Varying an antibody Fv against a Streptomyces zinc-ribbon protein

The target, a zinc-ribbon domain-containing protein: MTRRTRFLVNEHPVIAAQWHPELNTELNLTLIGPGSHKSAFWQCDEGHVWQAQIHSLVAGTGCPQCAGYVPRGRAMRSQQPSMRDGCR

The starting antibody Fv: VH: QVQLVQSGAEVKKPGSSVKVSCKASGGLFSSAKYSWVRQAPGQGLEWMGGIYIFPRKTNYAQKFQGRVTITADESTSTAYMELSSLRSEDTAVYYCARTKGKRAAFAFWGQGTLVTVSS VL: DIVMTQSPDSLAVSLGERATINCKSSQSVLYFLDNKNLLAWYQQKPGQPPKLLIYWASTRASGVPDRFSGSGSGTDFTLTISSLQAEDVAVYYCQQSYSLTPTFGQGTKVEIK

Structure prediction before any mutation:
Amino acid sequence: MTRRTRFLVNEHPVIAAQWHPELNTELNLTLIGPGSHKSAFWQCDEGHVWQAQIHSLVAGTGCPQCAGYVPRGRAMRSQQPSMRDGCR
Amino acid sequence: QVQLVQSGAEVKKPGSSVKVSCKASGGLFSSAKYSWVRQAPGQGLEWMGGIYIFPRKTNYAQKFQGRVTITADESTSTAYMELSSLRSEDTAVYYCARTKGKRAAFAFWGQGTLVTVSS
Amino acid sequence: DIVMTQSPDSLAVSLGERATINCKSSQSVLYFLDNKNLLAWYQQKPGQPPKLLIYWASTRASGVPDRFSGSGSGTDFTLTISSLQAEDVAVYYCQQSYSLTPTFGQGTKVEIK
């Protein structure tokens, strides 16, 4: 049992809404804090899927595809240089 | 615009396997989920399984668990569905489908592949 | 698995009249994070793949005529064709994407009376 008083779903609902509903089966979103260093899978409104640490999204990192970052190989990882609101 | 083109019709004997291909174009292949949906003659639609290309995560309907294998080849932008231990009840049109947007339904469909299983 | 039940199984409607198709899910398909009902409607004509009409219960897909509308929430959903046209003769399916295993209703055949 954790004694957490800060939760991602409460403090950052827009970020929490990007949580991938199918790919995070080892994590419980409702128990995640905004400063967590855990990696999770995210999905933007355009359907793009990426992996990034929770605190990175809280710090302003968003969907790399919508930010115009060109993906390398099969995966877009948390390598984007800046936050963008291009996912709509 | 996303287009999905499937391999041609097949006639198979009971007990054999079939592998259907679905070549995608017009979208980012690696950021998508591809699903397989079948339809027996005169029957409804039945989801079989799907794959997120990234991170190569598959899931299957319980009915097909152990008989179906879904794979993908990023170099050719092609998804595959293999169904083993075929029975006459597996005679159907097999569709590949792709979602558009977050948790949206199947917006893009292949033309379908008829698989006939007969002795 | 979430069971999707459509009614009626078939429906005959005069040209220009309203057609109504119902879909019921065995459990709620309302997703709590974004309050979206993860329910879609498809049209399928003979020899063709299904065509997406409605997603999120009430949002029309691109290129779908205004006469198609979806409504409902939770477990009870409706597809309405406000003025049936000859080209609307087809089988219609509802589908949930709430669970990890998407499931379809059994279909409703719409014909001209």
């Amino acid at each position: 049992m954790t004694r957490r008083t800060r939760f991602l779903v409460n403090e950052h609902p827009v970020i929490a809404a990007q949580w991938h509903p199918e790919l995070n089966t080892e994590l419980n979103l409702t128990l995640i804090g905004p400063g967590s260093h855990k990696s999770a899978f995210w999905q933007c409104d355009e359907g793009h899927v990426w992996q990034a640490q929770i605190h990175s999204l809280v710090a302003g990192t968003g969907c790399p595809q919508c930010a115009g970052y060109v993906p390398r190989g099969r995966a877009m990882r948390s390598q984007q240089p800046s936050m963008r609101d291009g996912c709509r | 615009q996303v287009q999905l083109v499937q391999s041609g019709a097949e006639v198979k004997k009971p007990g054999s396997s079939v592998k259907v291909s679905c070549k995608a174009s017009g979208g980012l292949f690696s950021s998508a989920k591809y699903s397989w949906v079948r339809q027996a003659p005169g029957q409804g639609l039945e989801w079989m399984g799907g794959i997120y290309i990234f991170p190569r995560k598959t899931n299957y309907a319980q009915k097909f668990q152990g008989r179906v294998t879904i794979t993908a080849d990023e170099s050719t932008s092609t998804a595959y569905m293999e169904l083993s231990s075929l029975r006459s009840e597996d005679t159907a049109v097999y569709y590949c489908a792709r979602t558009k947007g977050k948790r949206a339904a199947f917006a893009f469909w292949g033309q379908g592949t008829l698989v006939t299983v007969s002795s | 698995d979430i069971v999707m039940t459509q009614s009626p199984d078939s429906l005959a409607v005069s040209l220009g009249e309203r057609a109504t198709i119902n879909c019921k899910s065995s459990q709620s398909v309302l997703y709590f994070l974004d309050n979206k009902n993860l329910l879609a409607w498809y049209q399928q004509k003979p020899g063709q793949p299904p065509k997406l009409l409605i997603y999120w219960a009430s949002t029309r897909a691109s290129g779908v005529p205004d006469r198609f509308s979806g409504s409902g929430s939770g477990t009870d959903f409706t597809l309405t064709i406000s003025s049936l046209q000859a080209e609307d003769v087809a089988v219609y399916y509802c589908q949930q994407s709430y669970s990890l295993t998407p499931t379809f209703g059994q279909g409703t055949k719409v014909e001209i009376k």

The site takes in a target loop around His20, Pro21, Glu22 and Leu23, strand residues between Phe41 and Gln51, and helical residues including Ala17, Leu29 and Gln65. H: and L: mark the antibody's heavy and light chains, each numbered sequentially; target residues have no prefix. The structures are computed, and every effect on binding is a prediction rather than a measurement.

The first variant changes H:phenylalanine 54 to tyrosine, H:proline 55 to tryptophan and H:lysine 102 to leucine. In CDR-H2, H:Phe54 lies against Phe41, Trp50, Gln51 and Ala75, and H:Pro55 against Leu23 and Phe41. In CDR-H3, H:Lys102 hydrogen-bonds to the Ala17 and Asp45 backbones. The predicted grip loosens sharply. No reliable binding geometry emerges, so the cause is unclear.

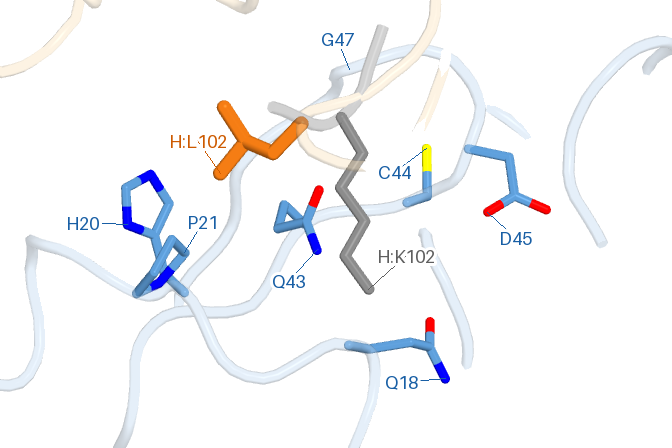
H:lysine 102 to leucine near Gln43, Cys44 and Asp45, with the old side chain gray, the new one orange and target residues blue. These views use one predicted model apiece and draw its polar contacts as dashes; the text follows the consensus of the predictions, so the two can differ.

Again from the starting design, H:phenylalanine 54 to tyrosine is tested alone, beside Phe41 and Trp50. Predicted binding stays about level, and the change is not kept. The ring still meets both aromatics, trading Gln51 and Ala75 for Val49. The hydroxyl seems tolerated but adds nothing.

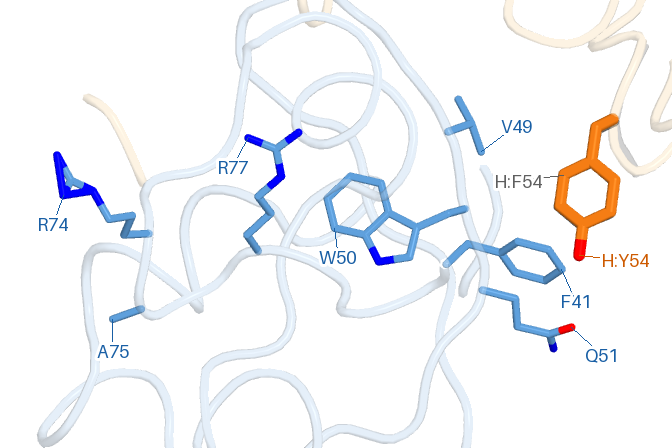
H:phenylalanine 54 to tyrosine, with Phe41, Val49 and Trp50.

Next come H:serine 30 to asparagine, H:proline 55 to alanine and L:tyrosine 31 to glutamate. H:Ser30 has no lasting contact, H:Pro55 covers Leu23 and Phe41, and L:Tyr31 grazes Pro21. Introducing these is expected to lower binding. The complex cannot be modelled reliably; losing the proline's rigidity is one possible cause.

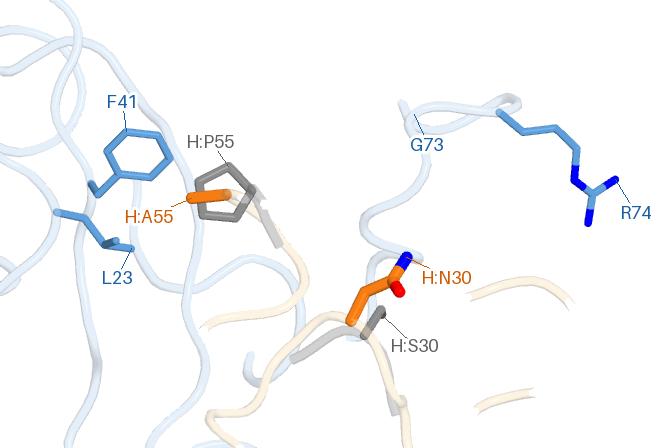
H:proline 55 to alanine and H:serine 30 to asparagine, with Leu23, Phe41 and Arg74.

Consider L:leucine 33 to valine, in CDR-L1, where the leucine rests against Leu29. Predicted affinity is raised, making this the best design so far. Valine reaches Ala16 and Ala17 as well as Leu29, and L:Phe32 meets Thr30, although the heavy chain loses some contacts, including the H:Tyr52 hydrogen bond to His20. The light-chain loop may sit more snugly against the helical patch.

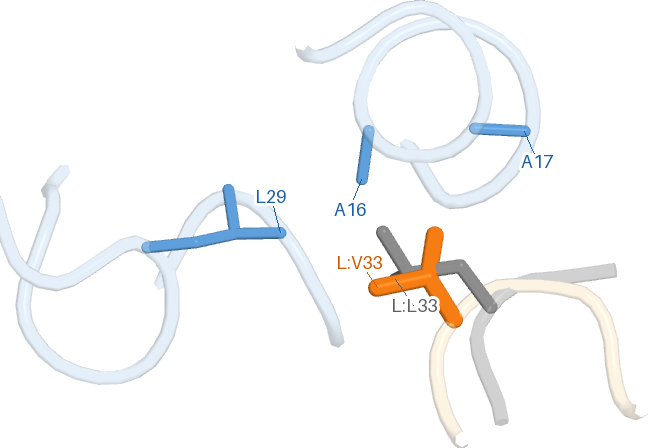
L:leucine 33 to valine, with Ala16, Ala17 and Leu29.

On that background come H:tyrosine 52 to leucine, H:phenylalanine 54 to glycine and L:leucine 100 to isoleucine. H:Tyr52 lies along His20, Glu22 and Leu23 and hydrogen-bonds to Glu22; H:Phe54 covers Phe41, Val49 and Trp50; L:Leu100 touches Glu22. Modelled engagement wanes steeply. No dependable pose is found, plausibly because CDR-H2 loses both aromatic rings.

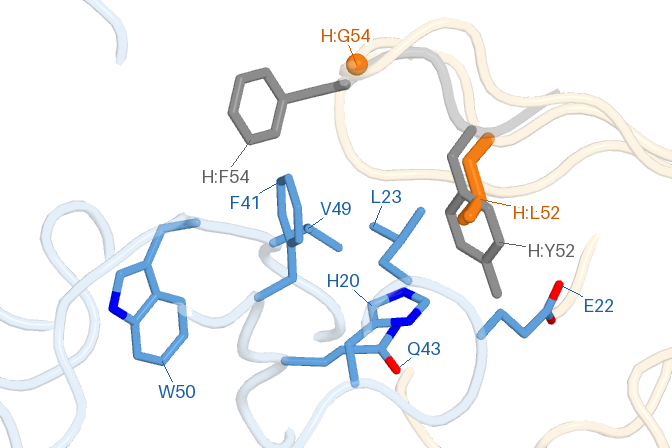
H:tyrosine 52 to leucine and H:phenylalanine 54 to glycine, with Glu22, Phe41 and Trp50.

Another variant changes H:serine 30 to lysine, H:glycine 101 to threonine and H:lysine 102 to glutamine. The serine is free, the glycine skims the turn around Asp45, and the lysine bonds to the Ala17 backbone and now forms a salt bridge with Asp45. Against the best design so far, these greatly lower predicted affinity. H:Lys30 stays free and H:Thr101 only skims the turn. H:Gln102 meets Pro21 and bonds to Gln43 through backbone, but the Ala17 and Asp45 links disappear, making the lost charge a likely contributor.

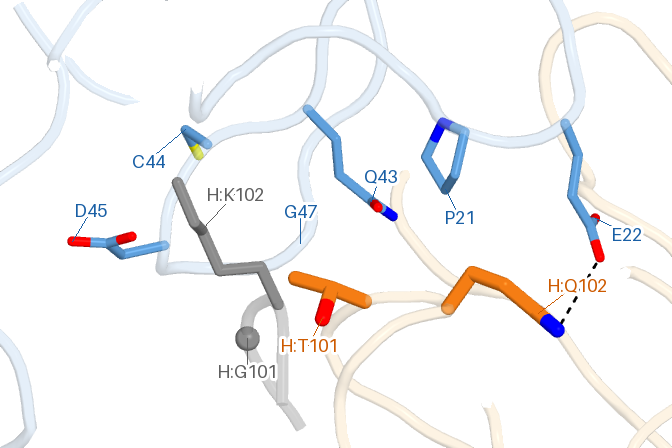
H:lysine 102 to glutamine and H:glycine 101 to threonine near Pro21, Gln43 and Asp45, with the old binder laid onto the new pose.

Now take H:serine 31 to asparagine, H:tyrosine 52 to histidine and H:threonine 99 to arginine. The serine, in CDR-H1, touches His48, the tyrosine bonds to Glu22, and the threonine has no steady partner. The modelled grip tightens, and all three are carried forward. H:Asn31 adds hydrogen bonds to the Val49 backbone and Gln65, H:His52 keeps the Glu22 bond, and H:Arg99 forms a salt bridge with Glu22. Both the longer amide and the added charge could help.

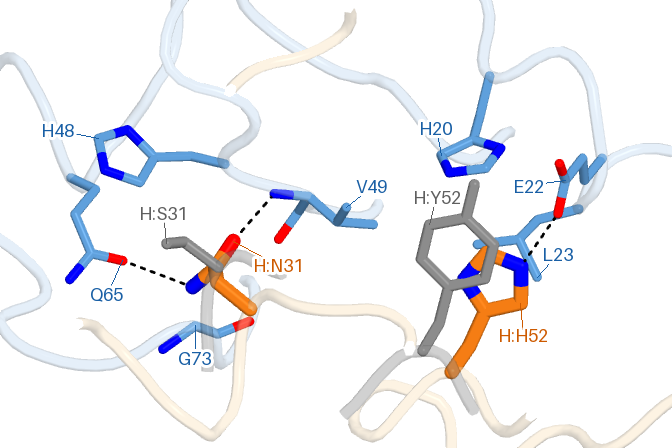
H:tyrosine 52 to histidine and H:serine 31 to asparagine, with Glu22, His48, Val49 and Gln65.

H:glycine 101 to arginine alters a residue that brushes Gln43, Asp45, Glu46 and Gly47. Predicted binding drops. Despite the nearby acids, the arginine only grazes Asp45 and forms no salt bridge. Its neighbours gain contacts, so the contacts do not explain the loss; the loop may need glycine's flexibility.

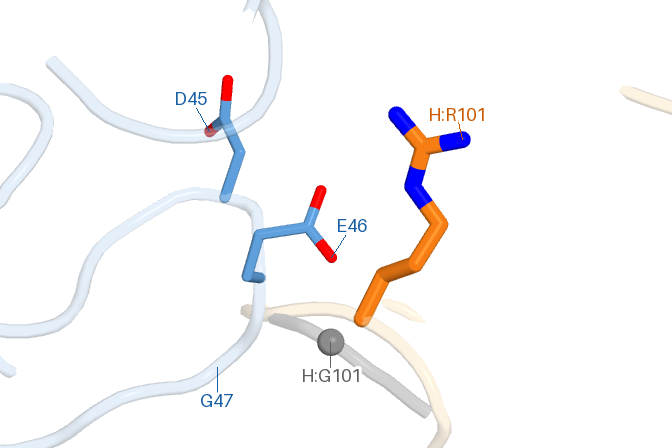
H:glycine 101 to arginine, with Asp45, Glu46 and Gly47.

The next changes are H:phenylalanine 29 to aspartate, H:histidine 52 to tryptophan and L:valine 33 to leucine. The phenylalanine has no steady contact, the histidine meets Glu22 and Leu23, and the valine touches Ala17 and Leu29. Introducing them is predicted to raise binding, giving a new best design so far. H:Trp52 keeps the Glu22 hydrogen bond while extending to His20 and Val49, L:Leu33 adds Ala16, and H:Asp29 stays off the target. The broad indole is an attractive explanation, though it is not tested alone. Leucine's return also suggests that valine is not essential.

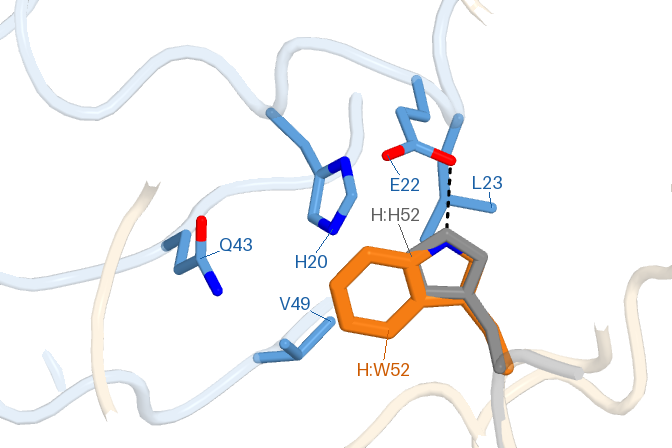
H:histidine 52 to tryptophan, with His20, Glu22, Leu23 and Val49.

Consider H:lysine 102 to proline, L:phenylalanine 32 to serine and L:leucine 100 to valine. The lysine links the Ala17 and Gln43 backbones with Asp45, the phenylalanine grazes Leu29 and Thr30, and the leucine touches Glu22. Computed affinity is lowered. The pose shifts, with proline against His20, Pro21 and Gln43, serine out of contact and valine still at Glu22. H:Arg103 takes over the Asp45 salt bridge, apparently without making up for the losses.

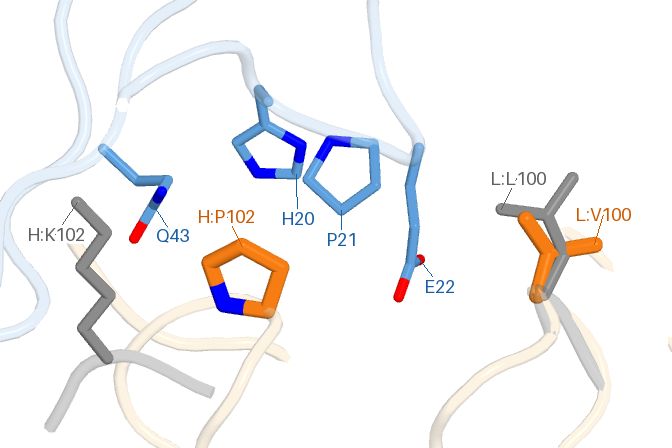
H:lysine 102 to proline and L:leucine 100 to valine near Pro21, Glu22 and Gln43, with the old binder laid onto the new pose.

H:phenylalanine 54 to leucine replaces the ring lying across Phe41, Val49, Trp50 and Gln51. Predicted engagement wanes. Leucine keeps Phe41 and Val49 but misses Trp50 and Gln51. Since tyrosine was tolerated, this patch seems to prefer a flat aromatic ring to a smaller aliphatic group.

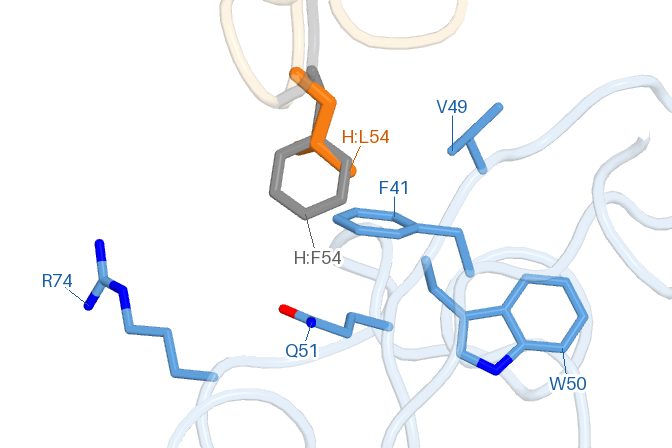
H:phenylalanine 54 to leucine, with Phe41, Val49, Trp50 and Gln51.

H:asparagine 31 to threonine swaps the amide that touches His48 and bonds to the Val49 backbone and Gln65. Relative to the best design so far, it greatly lowers predicted affinity. Threonine touches His48 and Val49 but makes neither hydrogen bond. This isolated change argues that the amide's reach and bonding matter, and that polarity alone is not enough.

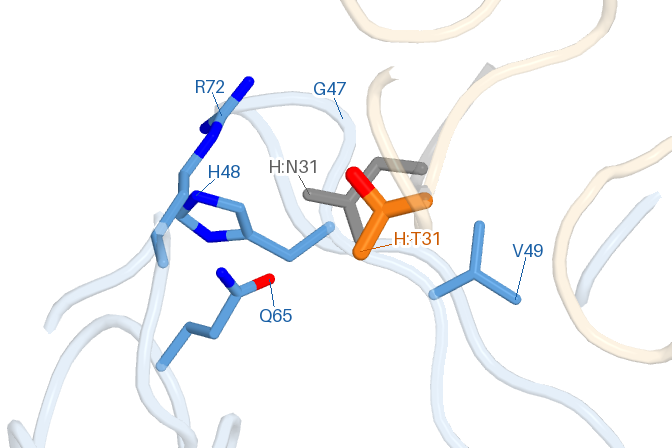
H:asparagine 31 to threonine, with His48, Val49 and Gln65.

A further variant combines H:phenylalanine 54 to leucine, H:lysine 102 to alanine and L:tyrosine 31 to tryptophan. These residues respectively cover the Phe41 patch, bridge to Asp45, and graze Trp19 and Pro21. The predicted grip loosens markedly. In a shifted pose, leucine only brushes Leu23 and Val49, alanine loses Ala17 and Asp45, and tryptophan settles against Pro21. The lysine's lost links probably compound the leucine's known cost.

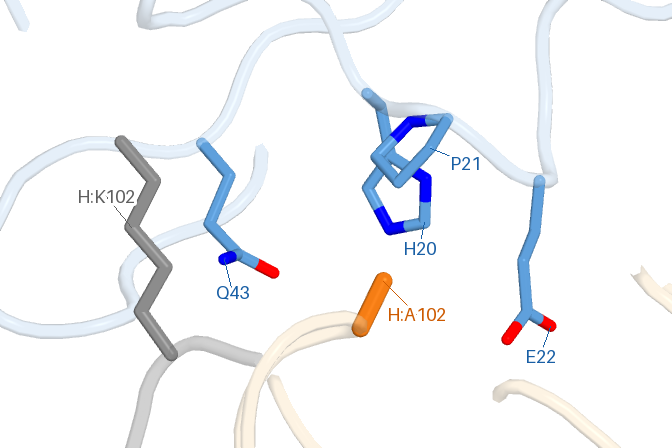
H:lysine 102 to alanine near Pro21, Glu22 and Gln43, with the old binder laid onto the new pose.

Next are H:lysine 33 to arginine, H:phenylalanine 54 to tyrosine and L:leucine 33 to lysine. H:Lys33 pairs with Glu22, H:Phe54 spans the Phe41 patch, and L:Leu33 lies against Ala16, Ala17 and Leu29. Modelled binding drops steeply. The pose moves: arginine keeps the salt bridge, tyrosine retains only Phe41, and the new lysine leaves Ala16 and bonds to the Trp19 backbone. Tyrosine was neutral earlier, so suspicion falls on the bulkier arginine, the charge at a nonpolar patch, or the combination.

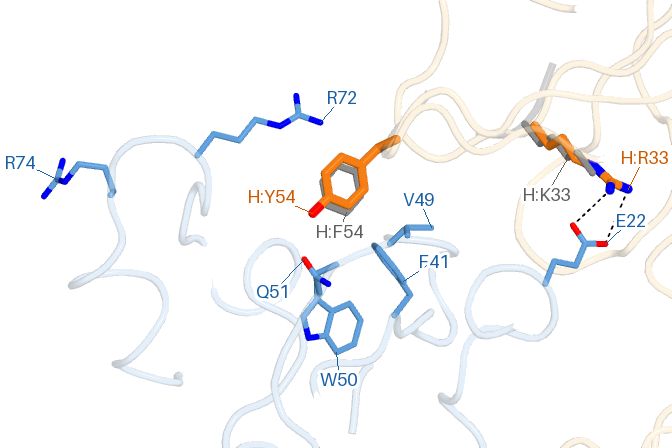
H:phenylalanine 54 to tyrosine and H:lysine 33 to arginine, with Glu22, Phe41 and Trp50.

Another set is H:lysine 33 to serine, H:lysine 102 to tyrosine and L:phenylalanine 32 to proline. The lysines pair with Glu22 and Asp45 respectively, and the phenylalanine skims Leu29 and Thr30. Introducing these is expected to lower binding severely. The pose shifts, and serine and proline make no steady contact. Tyrosine keeps hydrogen bonds to Ala17 and Gln43 and lies along His20 to Glu22, but that seemingly cannot replace the lost salt bridges.

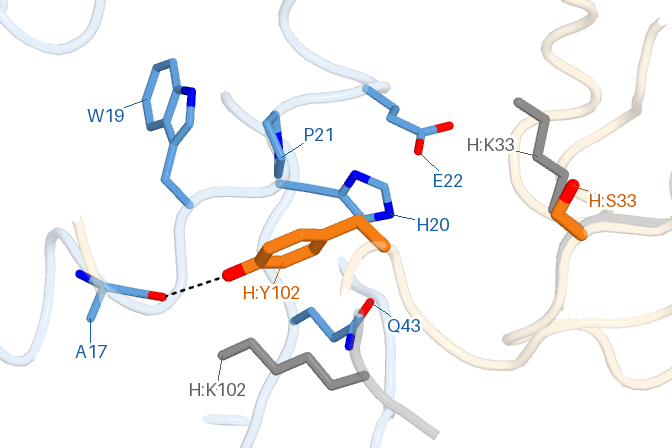
H:lysine 102 to tyrosine and H:lysine 33 to serine near Ala17, Glu22 and Gln43, with the old binder laid onto the new pose.

Consider H:phenylalanine 54 to leucine with H:lysine 57 to histidine and L:tyrosine 31 to alanine. The phenylalanine covers the Phe41 patch, the lysine rests on Leu23, and the tyrosine grazes Trp19 and Pro21. Predicted affinity is much lower. Histidine keeps Leu23, but leucine merely brushes Leu23 and Val49, and alanine loses contact. Removing the tyrosine's light support may worsen the leucine's poor fit.

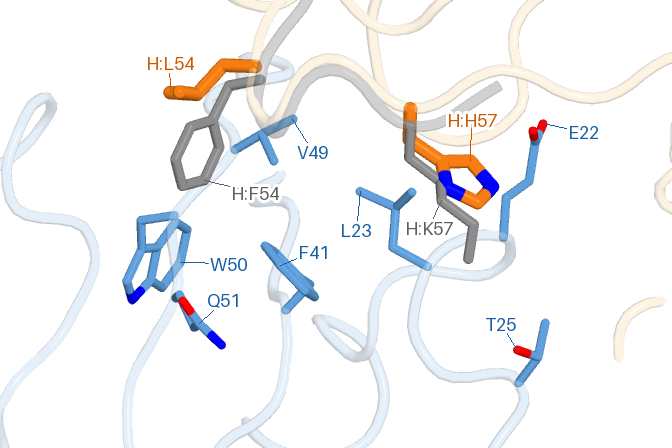
H:phenylalanine 54 to leucine and H:lysine 57 to histidine, with Leu23, Phe41 and Val49.

The best design overall carries H:Asp29, H:Asn31, H:Trp52 and H:Arg99, with the light chain back at its starting sequence. Its interface is modelled with confidence, and it is predicted to bind far better than the start.

Its sequence: VH: QVQLVQSGAEVKKPGSSVKVSCKASGGLDSNAKYSWVRQAPGQGLEWMGGIWIFPRKTNYAQKFQGRVTITADESTSTAYMELSSLRSEDTAVYYCARRKGKRAAFAFWGQGTLVTVSS VL: DIVMTQSPDSLAVSLGERATINCKSSQSVLYFLDNKNLLAWYQQKPGQPPKLLIYWASTRASGVPDRFSGSGSGTDFTLTISSLQAEDVAVYYCQQSYSLTPTFGQGTKVEIK

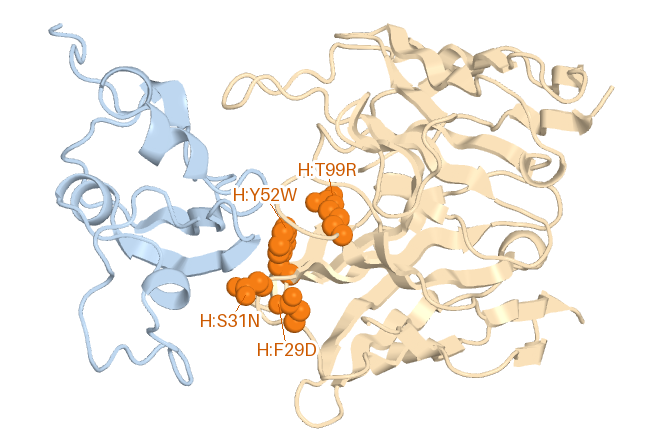
The whole final complex, with the target pale blue, the binder pale orange and side chains that differ from the start as orange spheres.

For this target, the predictions favor an amide at H:31 that bonds to the Val49 backbone and Gln65, and an aromatic ring at H:54 over Phe41 and Trp50; single changes support both. With evidence only from combined changes, they favor surrounding Glu22 with positive charges at H:33 and H:99 and a hydrogen-bonding aromatic at H:52, keeping H:Lys102 to link Ala17, Gln43 and Asp45, and leaving H:Pro55 against Leu23 and Phe41. Leucine or valine at L:33 suits the nonpolar patch around Ala17 and Leu29.

The predictions disfavor threonine at H:31, leucine at H:54 and arginine in place of H:Gly101. Every variant replacing H:Lys102 also fares worse, though always with other changes present. Extra packing appears to be a poor trade for well-placed hydrogen bonds and salt bridges.